A minibinder for a Ruegeria NUDIX domain-containing protein

Target, a NUDIX domain-containing protein from Ruegeria: MKARLLLHDLPKAARQPILRQSSALCFRIKRGRPKVLLVTTRKSRRWIIPKGWLIPGLSPQETALQEAWEEAGVSGRINGARLGQFLHHKHHSNRPPSLCLVDVFPVHVSTVSQEYPEKTERRRKWFSPKKAALKVDSHELAELLRDFKPYSH

Starting binder, 89 residues: MRYYFPFSPEKREALKEILDELLELIERNRISEEFKELLKFFILALAVEGDLDALSVAVRMVHKDFGTPEEQNEAYEEIERRLEELKRR

This is the structural model for those sequences.
Amino acid sequence: MKARLLLHDLPKAARQPILRQSSALCFRIKRGRPKVLLVTTRKSRRWIIPKGWLIPGLSPQETALQEAWEEAGVSGRINGARLGQFLHHKHHSNRPPSLCLVDVFPVHVSTVSQEYPEKTERRRKWFSPKKAALKVDSHELAELLRDFKPYSH
Amino acid sequence: MRYYFPFSPEKREALKEILDELLELIERNRISEEFKELLKFFILALAVEGDLDALSVAVRMVHKDFGTPEEQNEAYEEIERRLEELKRR
């Protein structure tokens, strides 16, 4: 009851744009079963899906495709509507932590390349949806991965 | 300037009550004071934009991923339920 939004909090919130990223839940069908692709983050080597800041001039979906190429060396097509969202938290040693809202788009992979921009900076690996859900830190992303069905959008 | 959420008066009042309680819960989470302030501003920004789906995601992630004391779990679950009900109206 005593917690209220203070007047000075309103101008700050209204002035700070929500940081947004797009991400790609990259999948393929192997022997009738979906597999999904994870990559590691650069510094902490944690498993996540390819993602990045919205690119000026590209839609959120086009951004997701571009990040899938750059981070994971895969190409394909958006396979339906946004699957959901999760929050990504980054700790910075010499500045405030950052928080962004990440859209998740399904990408049906057609090509997997051996050479790609971030090959030397990140690992990539295919997992079953259930195994992928066990690898990621975000509960919301884990649920999206665990429940992923490629043709139920 | 008063808060403006882009909803009907009834939905706006219900959301204010939910946010009031949520911000109190975040104060008790086991995270830095700096991160508490970041979460509160992020939540308020989503509410001002009227993005209740993103707000629901944010509340669930704050609850599950950002240092919630165990004794606060039921309070967060109640907020999550109230927010989901509000989305359907």

The site centres on a hydrophobic patch formed by target Ile18, Leu87, Leu99 and Leu101, which binder helices 2 and 3 cover. Around it lie target Arg20, His89, Pro97, His139 and Glu140, while binder helix 1 meets the target's helical N-terminal segment near Ala3 and Arg4. All structures and binding changes here are computed predictions, with nothing measured at the bench.

Swaps are always in the binder. Each mutant is made from and compared with the parent, meaning the best design so far.

1. A54L ranks far worse than the starting design, which stays the parent. Binder Ala54, in helix 3, rests against target Leu101 in the hydrophobic patch. With leucine there, the binder cannot be placed reliably, so there are no new contacts to read. Leucine suits the patch chemically, and the likely trouble is size: a space that fits a methyl group may not take a branched side chain.

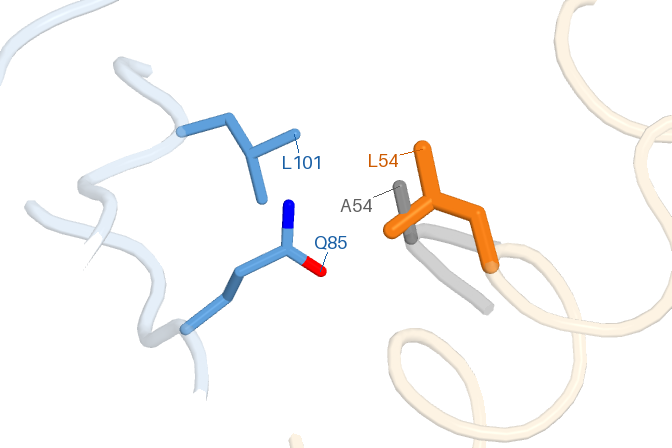
A54L beside target Gln85 and Leu101, with the old side chain in gray, the new one in orange and target residues in blue. These views use one predicted model apiece and draw its polar contacts as dashes; the discussion ignores those that don't recur across predictions.

2. L46H/Q72E is predicted to weaken binding greatly, and neither swap is kept. In the parent, Leu46 of helix 2 lies against target Ile18, while Gln72 of helix 4 has no consistent contact with the target. The mutant's position on the target is uncertain. A polar imidazole in place of a hydrophobic contact is the more obvious suspect, but the two swaps are not tested apart.

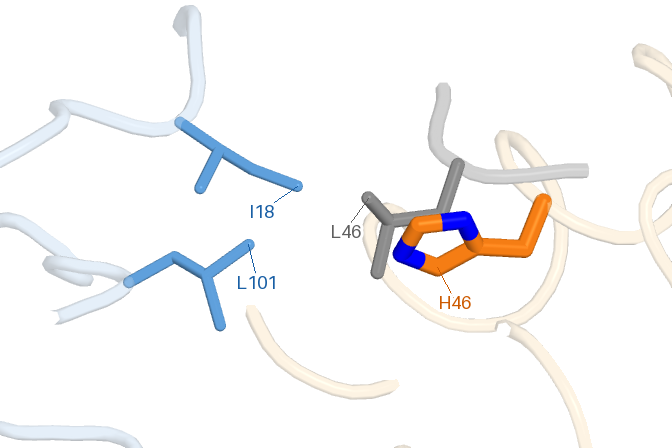
The L46H swap, with target Ile18 and Leu101.

3. With K64E, affinity is expected to fall sharply, so the parent stands. Binder Lys64, in helix 3, lies along target His139, and the glutamate version finds no dependable binding mode. Target Glu140 is next door, so reversing the charge plausibly brings repulsion, as well as shortening the chain that reaches the histidine.

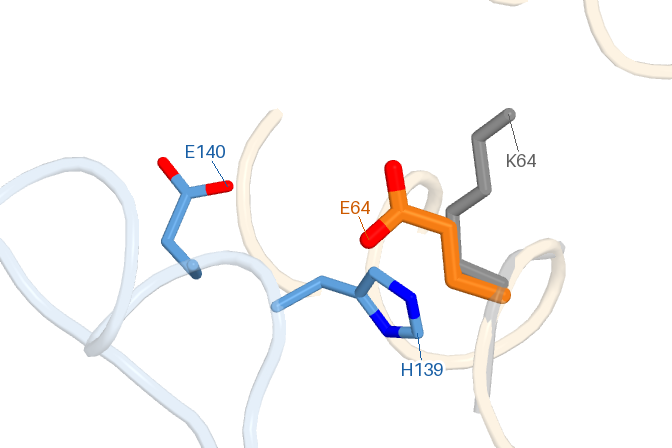
K64E laid onto the parent's pose, near target His139 and Glu140.

4. F35A/F41E ranks far worse and is dropped. Both positions are in binder helix 2, where Phe35 contacts target His89 and Pro97, and Phe41 only grazes target Lys12 and Ala13. Without the two rings, the predicted complex is unreliable. Lost hydrophobic packing is a reasonable explanation, though this mutant cannot show how the cost divides between the alanine and the glutamate.

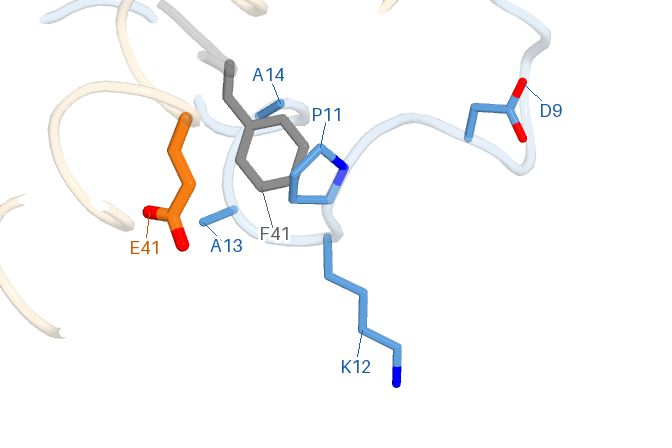
The F41E swap, with target Asp9, Pro11, Lys12, Ala13 and Ala14.

5. A58W is expected to reduce affinity severely, and the parent is unchanged. Binder Ala58 sits a turn along helix 3 from Ala54, just within reach of target Leu87. Such a light contact might suggest room to fill, yet the tryptophan mutant has no well-defined placement. The indole is probably much too large for the gap between the helix and the target's strands.

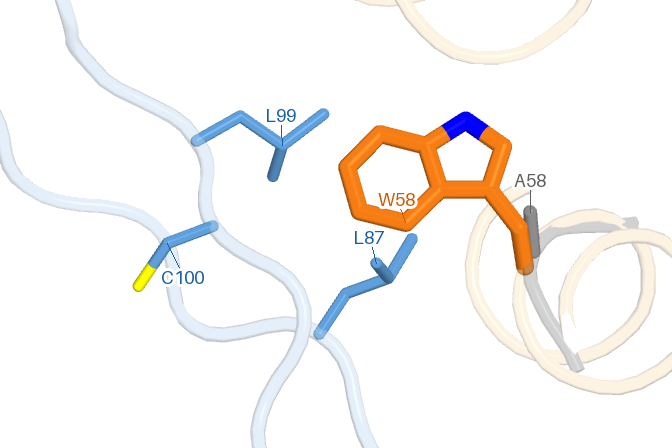
A58W laid onto the parent's pose, near target Leu87, Leu99 and Cys100.

6. K16L ranks better and becomes the parent. Lys16, in binder helix 1, has no lasting target contact, whereas Leu16 lies against target Arg4. Elsewhere, binder Glu13 gains a salt bridge to that arginine, binder Phe5 meets target Leu7, and binder Asp20 meets target Lys2. The swap may help by removing a positive charge near the arginine while giving its aliphatic stem a nonpolar surface to rest on.

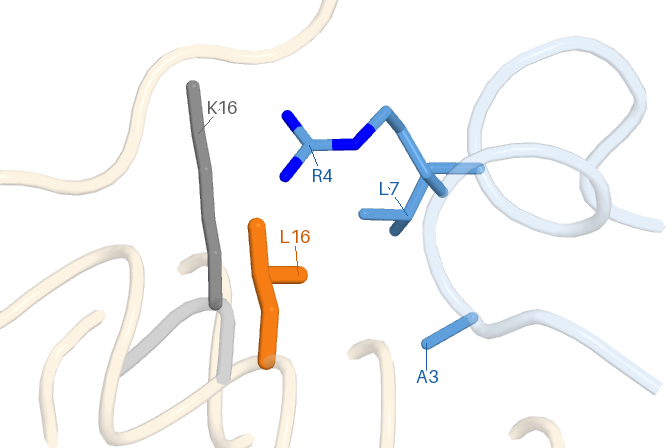
K16L, with target Ala3, Arg4 and Leu7.

7. F66Y is predicted to weaken binding relative to the K16L parent and is not kept. Binder Phe66, in the loop after helix 3, nestles against target His89 and Leu99. Tyrosine only skims them, and binder Phe35 also loses its contact with target Leu99. The added hydroxyl seems to fit poorly in this largely nonpolar cluster, perhaps nudging the ring away.

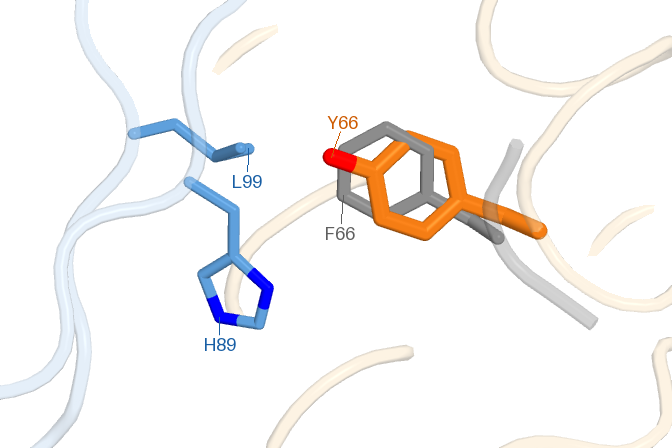
F66Y, with target His89 and Leu99.

8. S32G ranks worse, so serine stays. Position 32 is in the binder loop leading into helix 2, and neither residue holds a contact with the target. The losses appear elsewhere: binder Glu34 leaves target Pro96, and binder Phe35 and Phe66 both leave target Leu99. Direct contacts do not explain this result, although glycine may loosen the loop that positions the helix.

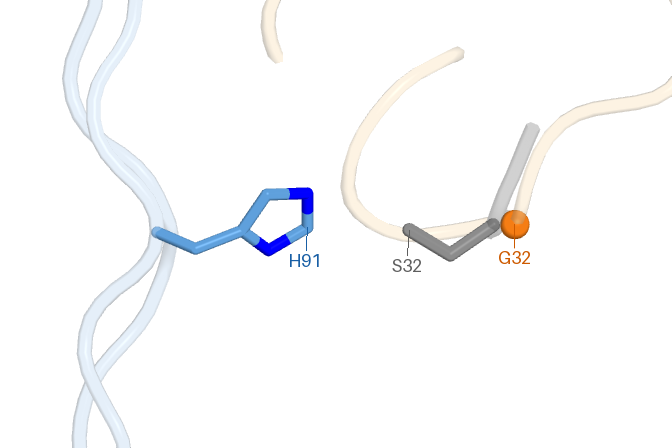
S32G, with target His91.

9. E34S/L44R is expected to reduce affinity and is set aside. In binder helix 2, Glu34 lies against target Pro96 and Pro97, contacts that the shorter serine does not maintain. Binder Leu44 touches target Leu6 and Leu7, while arginine there meets target Leu10 instead. Binder Phe42 picks up target Cys100 and binder Asp65 gains a hydrogen bond to target His139, but binder Asp20 loses target Lys2. The gains apparently fail to repay the lost packing, and either swap could be responsible.

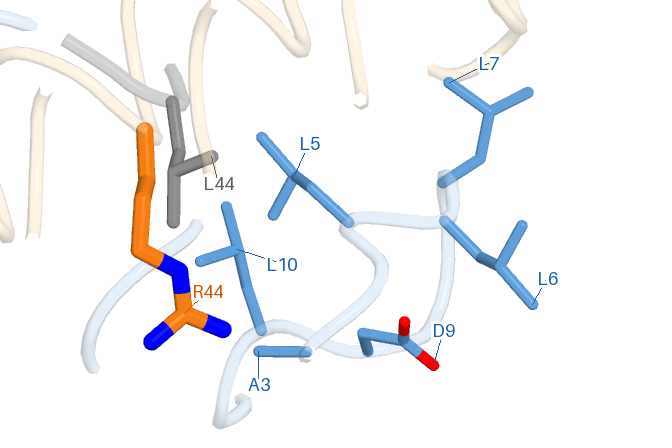
The L44R swap, with target residues including Leu6, Leu7 and Leu10.

10. For V57H/F66Y, binding is predicted to be far weaker, and the K16L parent stands. Binder Val57, in helix 3, fits against target Gln85, Phe86 and Glu140, and binder Phe66 against target His89 and Leu99. The double mutant yields no trustworthy arrangement of the two chains. F66Y alone carries a smaller penalty on the same parent, which suggests that the larger, more polar histidine adds harm of its own.

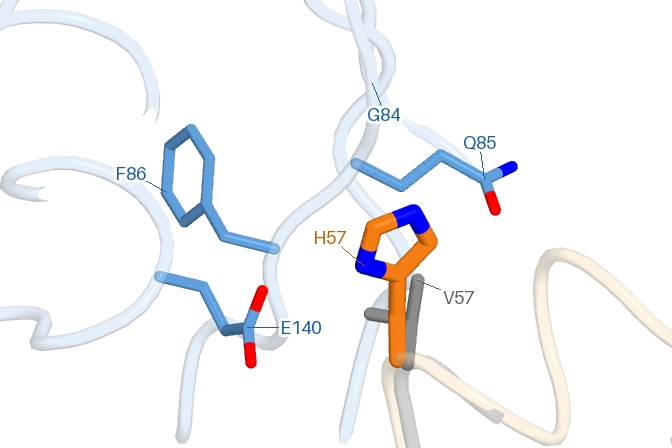
The V57H swap, with target Gly84, Gln85, Phe86 and Glu140.

11. L23F/F41E is predicted to strengthen binding, and both swaps join K16L in the parent. In binder helix 1, Leu23 touches target Ala3, and the larger Phe23 extends to target Leu6 as well. Binder Phe41 contacts target Leu10 and Ala14 in the outgoing parent, whereas Glu41 has no regular partner. Binder Asp20 gains a salt bridge to target Arg4, and binder Phe42 and Glu49 reach target Cys100 and Ile18, respectively. Against that, binder Phe35 loses target Pro97 and binder Phe66 loses target Leu99. Fuller cover of the target's N-terminal helix is a plausible reason for the gain, but neither swap is isolated. F41E also appears in mutant 4, so its own effect remains open.

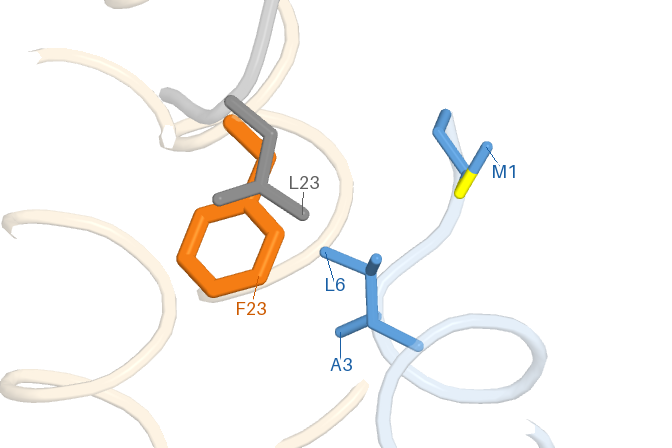
The L23F swap, with target Met1, Ala3 and Leu6.

12. D20L/F42R ranks far worse than the new parent and is discarded. Binder Asp20, in helix 1, touches target Lys2, hydrogen bonds to the backbone of target Ala3 and pairs with target Arg4. Binder Phe42, in helix 2, sits among target Ile18, Leu87, Leu99 and Cys100. The mutant cannot be positioned with any certainty. Both swaps look mismatched, since leucine cannot make the polar bonds and arginine brings a charge into the hydrophobic patch, but their separate costs are unknown.

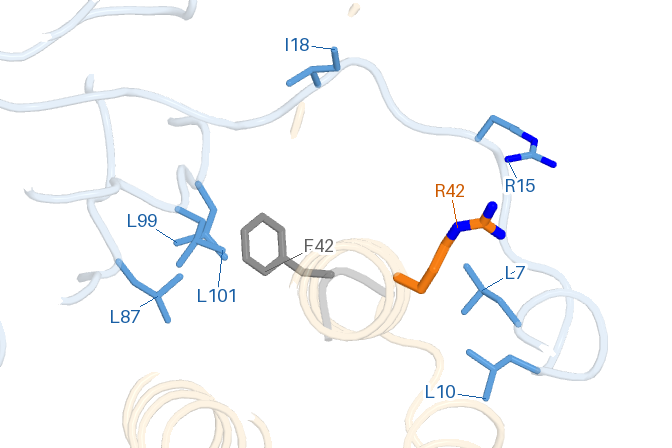
The F42R swap, with target residues including Ile18, Leu87, Leu99 and Leu101.

13. M61A is expected to enhance affinity greatly and is carried into the parent. Binder Met61, in helix 3, contacts target Phe86, Leu87 and Glu140, while alanine keeps only target Leu87. The contacts alone do not account for the gain. One reading is that methionine crowds this spot, and alanine lets the helix settle more comfortably against the target's strand.

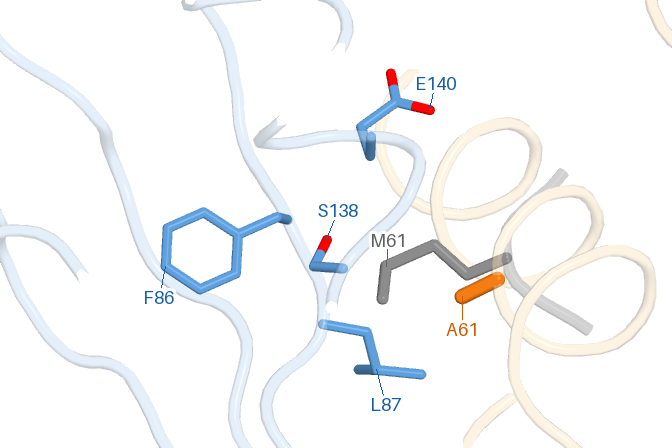
M61A, with target Phe86, Leu87, Ser138 and Glu140.

14. F42W is predicted to weaken binding substantially, so the parent keeps phenylalanine. Either ring, projecting from binder helix 2, contacts target Ile18, Leu87, Leu99, Cys100 and Leu101. The differences lie further out. Binder Phe35 and Leu38 gain target Pro97 and Gln16, respectively, and binder Asp51 forms a salt bridge with target Arg20. Meanwhile binder Leu16 loses target Leu7, binder Glu34 loses target Pro97, and binder Asp20 loses its hydrogen bond to the backbone of target Arg4. The bulkier indole may shift the whole binder even though its own neighbours stay the same.

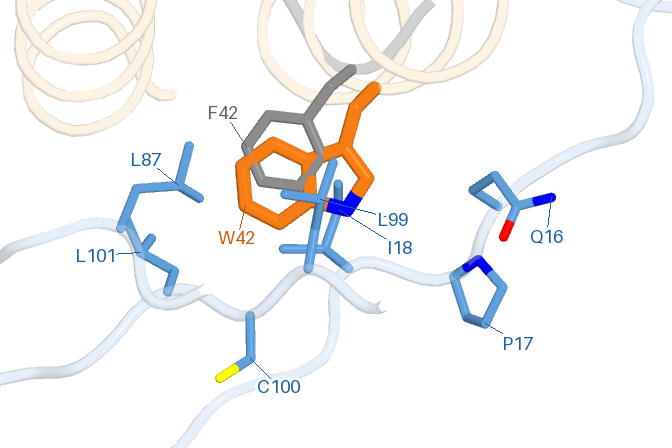
F42W, with target residues including Ile18, Leu87, Leu99, Cys100 and Leu101.

15. A61L ranks far worse, and alanine is retained. Leucine at this position in binder helix 3 touches target Leu87, just as alanine does. Binder Leu16 gains target Arg4 and binder Asp51 pairs with target Arg20, but the hydrogen bond from binder Asp20 to the backbone of target Arg4 goes. So do the contacts of binder Glu34 with target Pro97 and binder Leu39 with target Leu99. With methionine and leucine both well behind alanine, the simplest inference is that this position has room only for a small side chain.

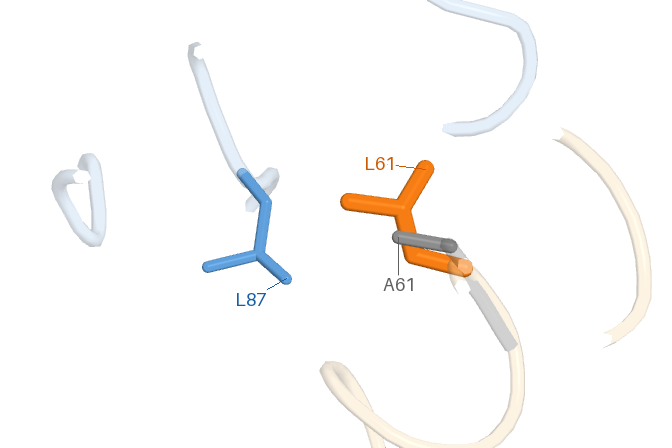
A61L, with target Leu87.

The best design overall is mutant 13, which carries K16L/L23F/F41E/M61A. It ranks far better than the starting design, and its interface is predicted with confidence.

Final binder: MRYYFPFSPEKREALLEILDELFELIERNRISEEFKELLKEFILALAVEGDLDALSVAVRAVHKDFGTPEEQNEAYEEIERRLEELKRR

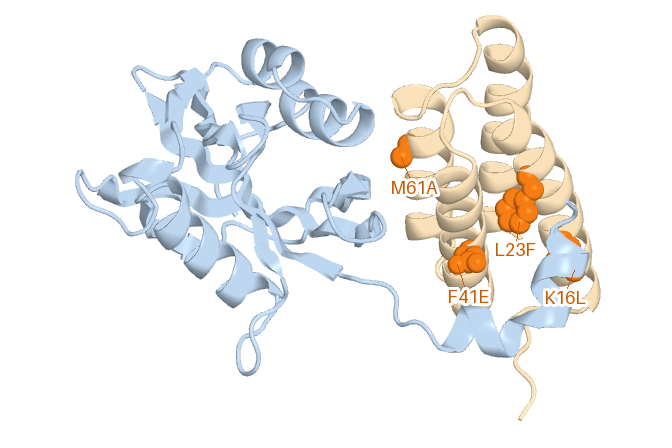
The whole final complex, with the target in pale blue, the binder in pale orange and the side chains changed by K16L/L23F/F41E/M61A as orange spheres.

For this target, the predictions favor a closely fitted hydrophobic centre. Binder Phe42 covers target Ile18, Leu87, Leu99 and Leu101, flanked by binder Leu38, Leu39, Ala45 and Leu46. Helix 3 does best with small side chains facing the target's strands: alanine at binder positions 54, 58 and 61, and probably valine at 57. Beside target His89, the favored design keeps binder Phe35 and Phe66.

Along the target's N-terminal helix, the predictions favor a mix of nonpolar and acidic side chains. Binder Leu16, Phe23 and Leu44 together cover target Ala3, Leu6, Leu7 and Leu10, while binder Glu13 and Asp20 pair with target Arg4. Of these, only Leu16 is supported by a single swap. At the target's His139 and Glu140 edge, binder Arg60 supplies a salt bridge, binder Asp65 a hydrogen bond to the backbone, and binder Lys64 a long, positively charged side chain.

The changes to avoid in the binder, by these predictions, are extra bulk at 42, 54, 58 or 61, glutamate at 64, tyrosine at 66 and glycine at 32. Polar or charged residues at 42, 44, 46 and 57 also look unfavorable, though that evidence comes from double mutants. Over the target's strands, a side chain that fits the space is favored over one that merely touches more of the surface.